# Side-chain choices for a minibinder against a bacterial PIN domain

The surface covered by this binder is a patchwork of nonpolar helix faces, a loop carrying a proline and acidic side chains, and aromatic residues on nearby strands. It belongs to a bacterial PIN domain nuclease, a component of a toxin-antitoxin system.

Target sequence: MNLLLDTHIALWAIGDNPNLPQKAKELIMDPDNSVYFSSVSTWEVMMKHDAPHTNLSLTASEFVEYCEEAGYFQLNMNNKHVVAASRLDTSEAENHGHKDPFDRLLLAQAKAENYSFLTHDSKIEWYNEKCVIKV

Starting design, 93 residues: SNKSGLPEEEYEARYKELQKEFMKLLKRTMIKEGGRKFSDEELSKILDDIAEKLKKKFPPLSDEDFEEMKRKGKKVYLFLMEWVTGIPLVNIN

The two are predicted to dock like this:
């Protein structure tokens, strides 16, 4: 299957972080799975690197390099993905105060491409999309 | 660069399919060998054998494309081996 990583999963995977769930490791290591990272995640890394309070040491270009060295394929953002994001049912997420535009767009990309979306964040389940794999 | 004679979009799609098959065979080899560490000579032979197998399936991709794929495969191997050795998780299997 085609796996799209959410940004935190991608960061944990390339950083060899012990917070990466074992199920995520098994899915990423499965030879039958193709693993993708999105330019939306690259933009999120740039924003976190530039933000004074987050101060992520990793640059956007380092993130791309490490993801590619890990064997992850790029998924570019296009208008099809943005239109798909506009069509998600956001009502439950909004009722809980969840307004993360990166999560919304990443989920929409996975849905539009018929990929599975790999995430640790239970808040993504508020969108009620069957493409989500919660690890 | 594209030396295949294909239009650029078709070349890029063909190269991505090569990448997927190469990574698939690399991961299968690592799992078949139980996650053991390969010597530099063993790794080079494994990458060469995968490239030779896939050359028959991916004309008109060039020899340069396969050399780049072997370089990428080596980096992926090193990343995955660091991943396995750096995290002694019970469920890695």
């Amino acid at each position: 299957m085609n796996l799209l990583l959410d940004t935190h999963i991608a960061l944990w995977a390339i950083g060899d972080n012990p917070n990466l769930p074992q199920k995520a490791k098994e899915l990423i290591m499965d030879p039958d799975n193709s693993v993708y990272f999105s330019s939306v995640s690259t933009w999120e890394v740039m924003m976190k690197h530039d933000a004074p309070h987050t101060n992520l040491s990793l640059t956007a270009s380092e993130f791309v390099e490490y993801c590619e060295e890990a064997g992850y394929f790029q998924l570019n953002m296009n208008n099809k993905h943005v239109v798909a994001a506009s069509r998600l049912d956001t009502s439950e997420a909004e009722n809980h105060g969840h307004k993360d535009p990166f999560d919304r767009l990443l989920l929409a990309q996975a849905k539009a491409e018929n990929y599975s979306f790999l995430t640790h964040d239970s808040k993504i389940e508020w969108y009620n999309e069957k493409c989500v794999i919660k690890v | 660069s594209n030396k295949s004679g294909l239009p650029e979009e078709e070349y890029e799609a063909r190269y991505k399919e090569l990448q997927k098959e190469f990574m698939k065979l690399l991961k299968r080899t690592m799992i078949k060998e139980g996650g053991r560490k390969f010597s530099d000579e063993e790794l080079s032979k494994i990458l060469d054998d995968i490239a030779e197998k896939l050359k028959k399936k991916f004309p008109p991709l060039s020899d340069e494309d396969f050399e780049e794929m072997k370089r990428k495969g080596k980096k992926v191997y090193l990343f995955l081996m660091e991943w396995v050795t750096g995290i002694p998780l019970v469920n890695i299997n």

All structures and effects on binding described here were computed by structure prediction, and none was measured.

At the start, the binder's first helix ran from target Phe73 and Tyr36 to the target loop holding Pro31 and Asp32. Its third helix covered a largely nonpolar patch around target Ala13, Met29 and Ala70. Each mutant was made from, and compared with, the best design so far, called the reference.

## The first helix, from the aromatic patch to the acidic loop

A13E left the modelled interface essentially unchanged. Binder position 13 made no lasting target contact as either alanine or glutamate, so the added charge probably had little to interact with. The starting design remained the reference.

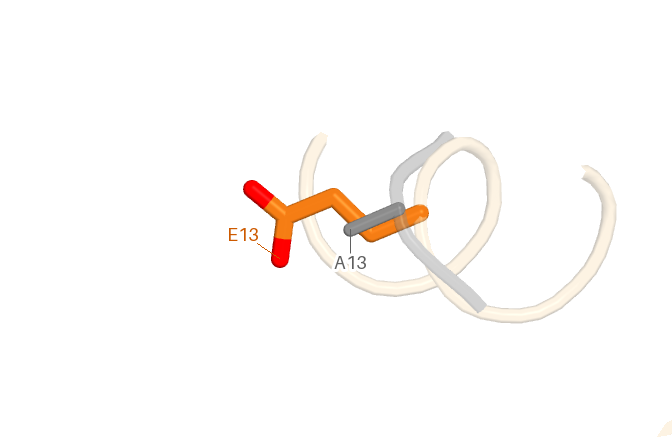
Binder substitution A13E, with the old side chain gray and the new one orange; target residues, blue in close-ups, are too distant to appear here. Here and below, any dashes link polar atoms that lie close in one sampled model; a bond that most other predictions lack is treated as absent in the text.

With K24V, the modelled interface deteriorated sharply. Binder Lys24 had rested against target Pro31 and formed a salt bridge with target Asp32, whereas the mutant could not be placed reliably. Valine has neither the reach nor the charge for that pairing, which plausibly explains the loss.

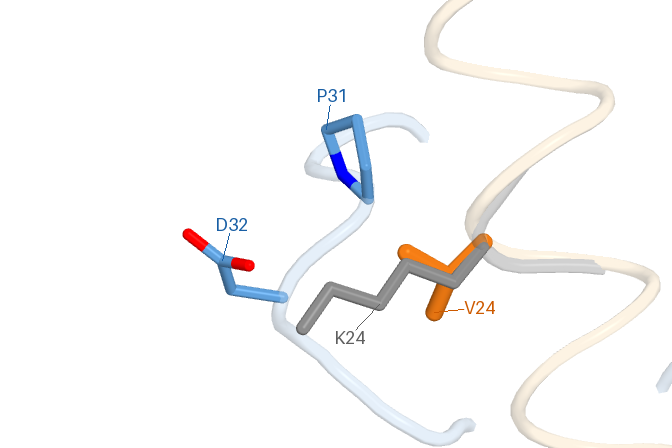
K24V overlaid on the reference pose, beside target Pro31 and Asp32.

K16W underperformed in silico by a wide margin. Binder Lys16 had leaned on target Phe73, and tryptophan touched both that ring and target Tyr36. Across the interface, however, binder Trp83 lost contact with target Met29. The bulky indole may have disturbed how the binder sat, although the local contacts alone did not explain the drop.

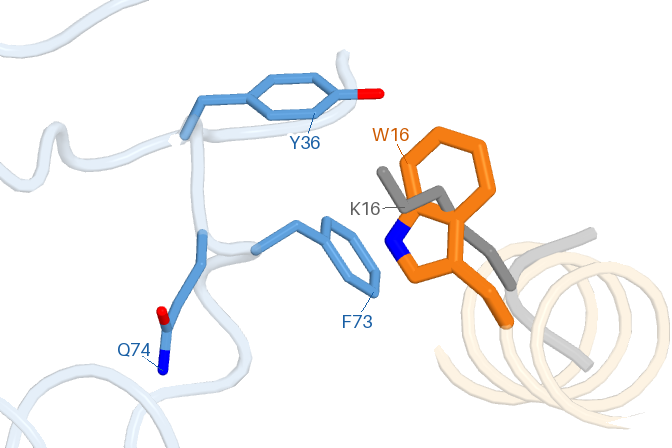
K16W with target Tyr36, Phe73 and Gln74.

R28F also made the modelled interface deteriorate severely. Like binder Lys24 one turn earlier, Arg28 had lain against target Pro31 and paired with target Asp32. With phenylalanine, no convincing binding arrangement emerged. An aromatic ring can stack on proline, but it presumably could not replace the charge pairing.

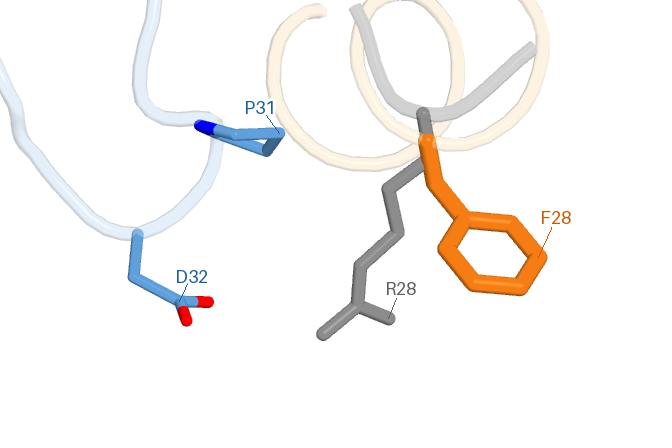
R28F superimposed on the reference pose, near target Pro31 and Asp32.

The K20T mutant greatly underperformed in silico. Binder Lys20 had donated a hydrogen bond to target Tyr36 while lying against target Phe73, and threonine left the binder's placement uncertain. Its short side chain may have been unable to cover this aromatic patch.

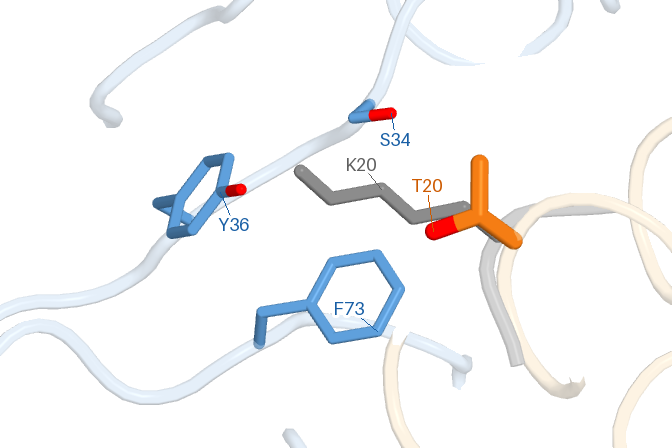
K20T facing target Ser34, Tyr36 and Phe73.

## The tail and the third helix

N91L made no appreciable difference in silico. Neither side chain at this position in the binder's tail held a steady target contact, so leucine apparently found nothing to bury itself against. Binder Ile31 gained a contact with target Met29, without evident benefit.

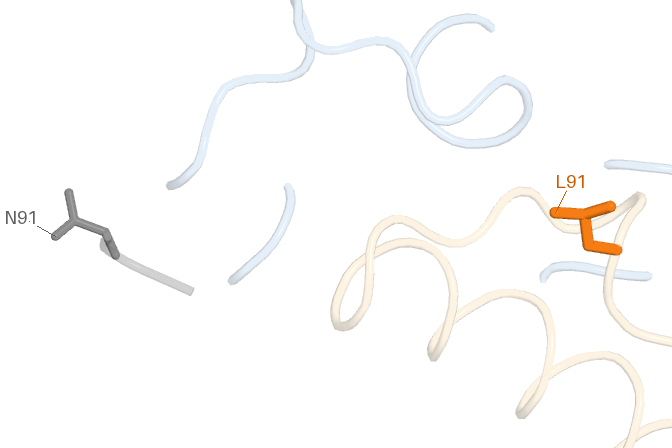
N91L, with the earlier binder overlaid on the new pose and no target residue near enough to draw.

L80F+I92T performed about as well as the reference in silico. Phenylalanine at binder position 80, in the third helix, met target Met29 as leucine had, suggesting room for either nonpolar shape. Tail position 92 had no stable contact before or after. Binder Lys27 added a hydrogen bond to the backbone of target Asn33, but the pair was not kept.

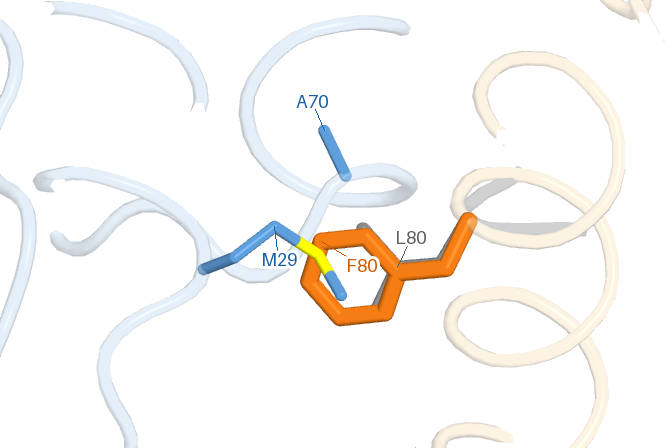
L80F next to target Met29 and Ala70.

## Around target Phe73

The modelled interface deteriorated with Q19Y. Binder Gln19, in the first helix, had lain against target Phe73. Tyrosine kept that contact, but the binder shifted on the target, perhaps to accommodate the rigid ring.

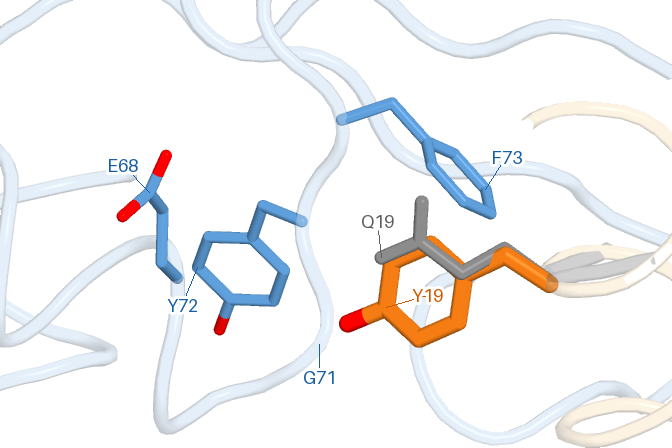
Q19Y among target Glu68, Gly71, Tyr72 and Phe73.

Q19W likewise underperformed in silico. Tryptophan still touched target Phe73, while binder Met23 gained a contact with target Gly71 and binder Phe79 lost one with target Ala13. Both aromatic substitutions thus rearranged the interface, suggesting that slim, flexible glutamine fitted this spot better.

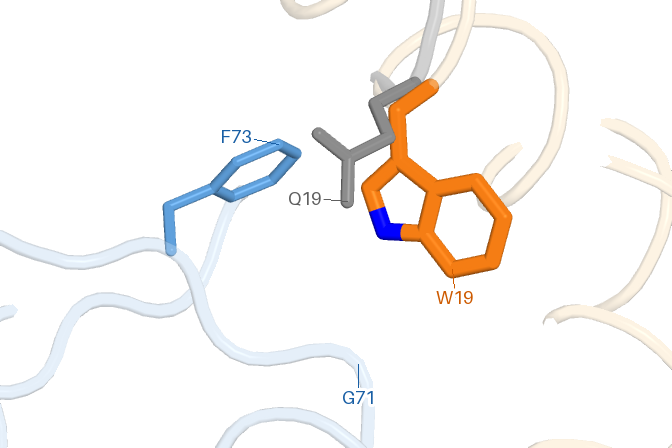
Q19W alongside target Gly71 and Phe73.

## Across both helices and the tail

R28N+W83V caused a steep deterioration of the modelled interface. Binder Trp83, in the third helix, had hydrogen-bonded to the backbone of target Ala13 and touched target Ala13, Asp16, Leu20, Lys25, Ile28 and Met29. The mutant gave up both that large ring and the arginine paired with target Asp32, and it had no dependable pose. The effects could not be separated, though R28F had suggested that losing the arginine might be enough.

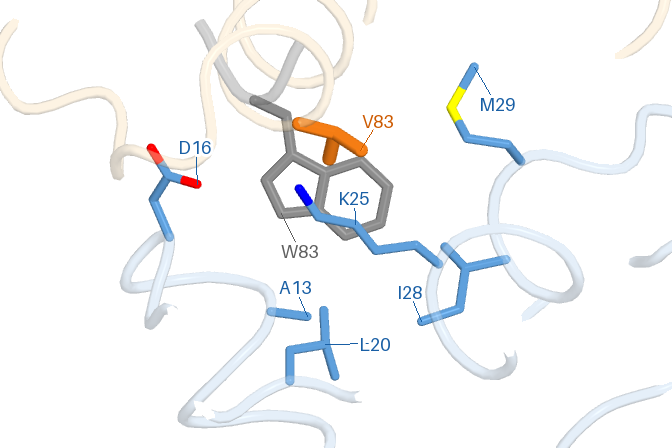
W83V overlaid on the reference pose, with target Ala13, Asp16, Leu20, Lys25, Ile28 and Met29.

K20I+N91D came out level with the reference in silico. Binder Ile20 kept the contact with target Phe73 but could not hydrogen-bond to target Tyr36, a role that binder Lys16 took over. Binder Asp91 made no steady contact, and Trp83 lost its contact with target Met29. Set beside K20T, this suggested that the hydrogen bond from position 20 was replaceable when enough nonpolar bulk remained, although the second substitution clouded the comparison.

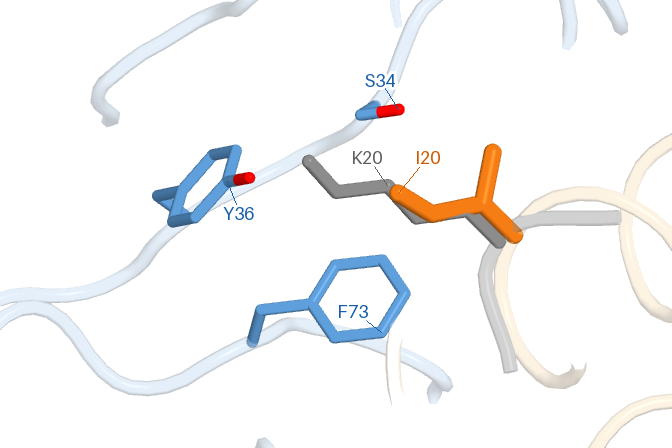
K20I beside target Ser34, Tyr36 and Phe73.

After I87R, the modelled interface was about as good as before. Binder Ile87, in the loop following the third helix, had rested on target Lys25, whereas arginine only grazed target Asp16. The salt bridge from binder Lys75 to target Glu69 also disappeared, so neither original contact seemed essential.

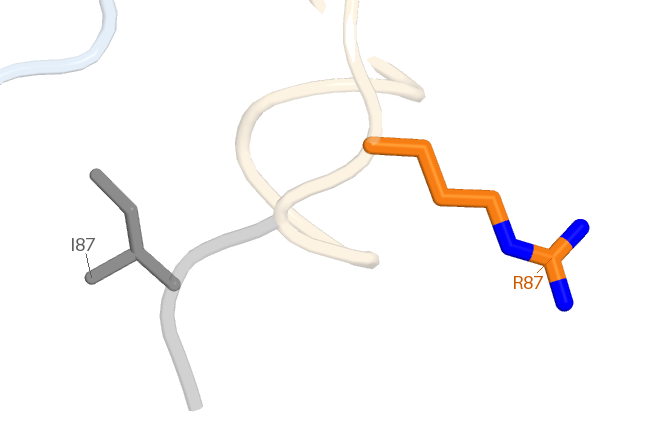
I87R, with the earlier binder superimposed on the new pose and no target residue within drawing range.

K16R was neutral in silico. Arginine lay against target Phe73 just as binder Lys16 had. Given the result for tryptophan, a long, flexible, positively charged side chain appeared to suit this position better than a broad ring.

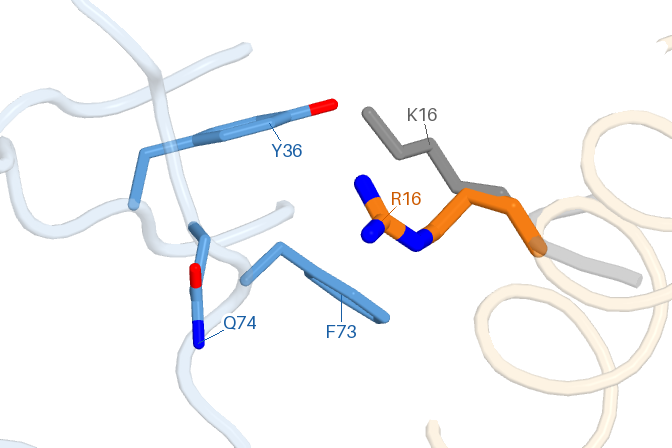
K16R near target Tyr36, Phe73 and Gln74.

## The third helix near target Ala13 and Met29

W83D+I92S underperformed heavily in silico, and the starting design was still the reference. The mutant found no well-defined position on the target. Because binder Ile92 had made no lasting contact, the likelier cause was Asp83, which would bring a charge into a mostly nonpolar patch near acidic target Asp16. Neither substitution was tested alone.

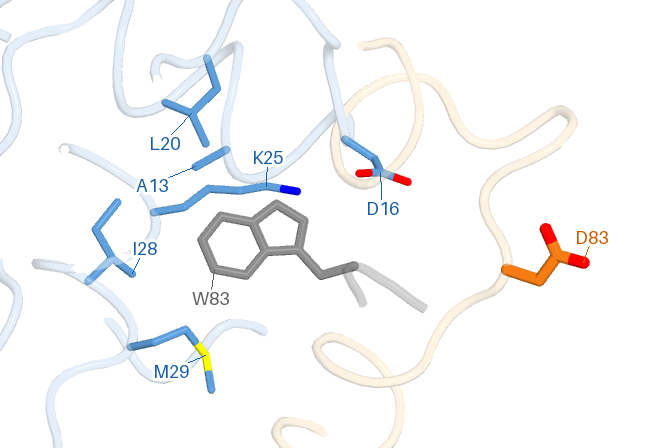
W83D placed on the reference pose, among target Ala13, Asp16, Leu20, Lys25, Ile28 and Met29.

With W83I, the modelled interface improved, and this mutant became the reference. Binder Ile83 touched only target Ala13, Lys25 and Met29, and the indole's hydrogen bond was gone. Elsewhere, binder Lys27 gained hydrogen bonds to the backbones of target Asp30 and Asn33, and binder Phe79 exchanged target Ala13 for Glu69. A compact hydrophobic residue may have let both helices settle more favorably. Tryptophan's many contacts had not made it the best occupant.

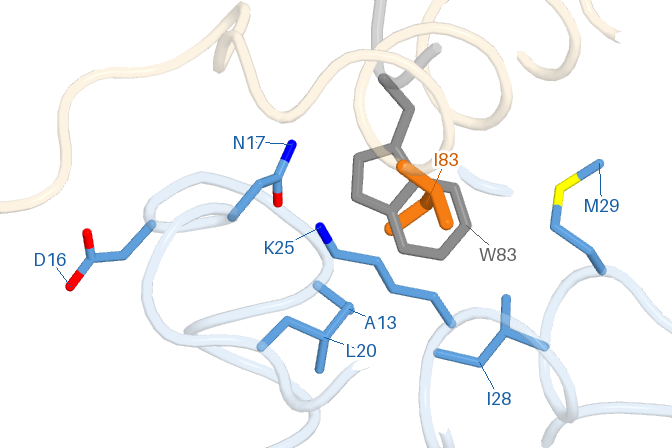
W83I with target Ala13, Asp16, Asn17, Leu20, Lys25, Ile28 and Met29.

## The middle of the first helix and the adjoining loop

M23I+G35L outperformed the W83I reference in silico, and both substitutions were carried forward. Binder Met23 had made no steady contact, but isoleucine settled against target Gly71 and Phe73. Binder Leu35, replacing a loop glycine without stable contacts, just brushed target Met29. Meanwhile, binder Ile83 traded target Ala13 and Met29 for Leu20, and binder Glu82 lost a hydrogen bond to target Asn17.

Glycine leaves room for a branched side chain to approach the target backbone, which made Ile23 a plausible source of the gain. No mutant separated it from Leu35, however.

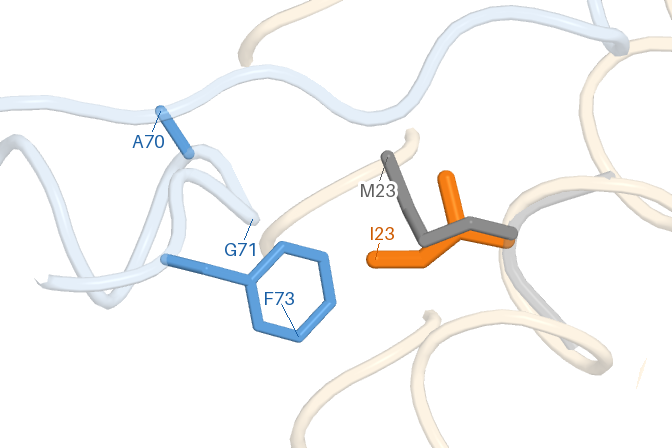
M23I opposite target Ala70, Gly71 and Phe73.

## Along the third helix

E82A improved the modelled interface and joined the reference. Binder position 82 only skimmed target Asn17, both before and after. The changes came elsewhere: binder Ile83 regained target Ala13, and the backbone of binder Ile92 formed a hydrogen bond with target Ser57. Alanine favors helices, and removing a charge with no firm partner may have helped the helix end and tail approach the target.

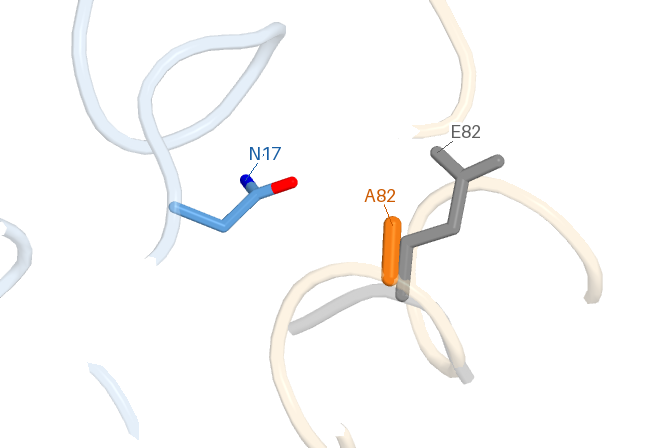
E82A next to target Asn17.

K75R+L80I markedly underperformed the new reference in silico. Binder Lys75 had lain against target Glu69, and binder Leu80 against target Met29, but the mutant could not be positioned with confidence. Both substitutions preserved chemical class while changing shape. The wider tip of arginine or the branching of isoleucine close to the backbone might have spoiled the fit, and the pair did not reveal which.

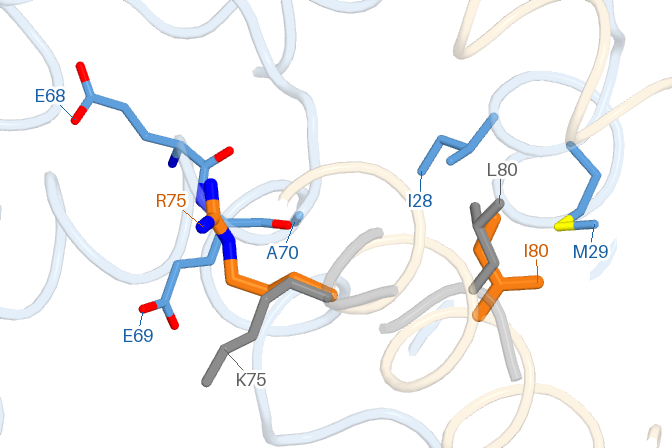
K75R+L80I overlaid on the reference pose, with target Ile28, Met29, Glu68, Glu69 and Ala70.

V84I left the modelled interface much as it was and was not adopted. Both side chains at binder position 84 touched target Met29, so the extra carbon seemed to be tolerated without finding a new partner.

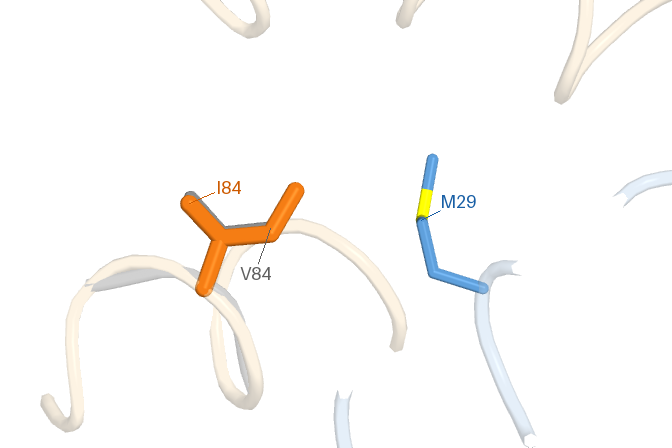
V84I beside target Met29.

## The interface as a whole

The best design was the E82A mutant, carrying M23I+G35L+E82A+W83I relative to the start. It far outperformed the starting design in silico, and its interface was predicted with confidence.

Final sequence: SNKSGLPEEEYEARYKELQKEFIKLLKRTMIKEGLRKFSDEELSKILDDIAEKLKKKFPPLSDEDFEEMKRKGKKVYLFLMAIVTGIPLVNIN

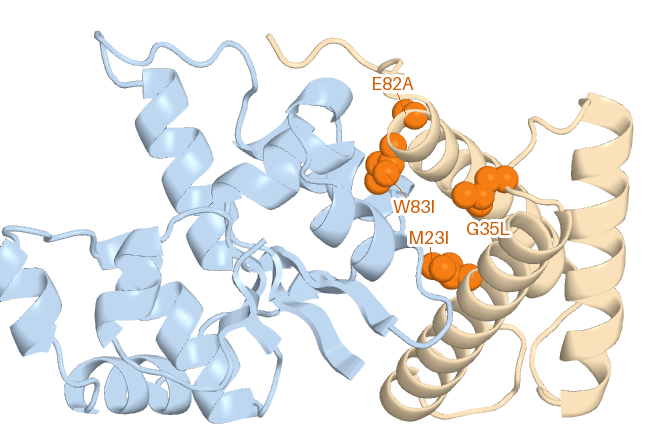
The final complex, with the target pale blue, the binder pale orange and side chains that differ from the start shown as orange spheres.

On the binder's first helix, the predictions favored long, positively charged side chains facing the target's Pro31 loop. Binder Lys24 and Arg28 paired with target Asp32, while binder Lys27 hydrogen-bonded to the backbones of target Ile28, Asp30 and Asn33. Around target Phe73, they favored nonaromatic binder residues: lysine or arginine at 16, glutamine at 19, lysine or possibly isoleucine at 20, and isoleucine at 23, which was tested only with Leu35.

On the third helix, they favored a closely fitted nonpolar face, with alanine at its edge at position 82. Binder Val76 and Phe79 covered target Ala70, binder Leu80 and Val84 met target Met29, and binder Ile83 sat against target Ala13, Leu20 and Lys25. In the final model, the binder's tail extended this face through Pro88, Val90 and Ile92, over the region around target Gly15, Leu58 and Tyr66.

The predictions argued against removing the binder's positive charge at 24 or 28, placing large aromatics at 16 or 19, or using threonine at 20. Aspartate at 83 was probably harmful too, and K75R+L80I was a combination to avoid despite its conservative chemistry.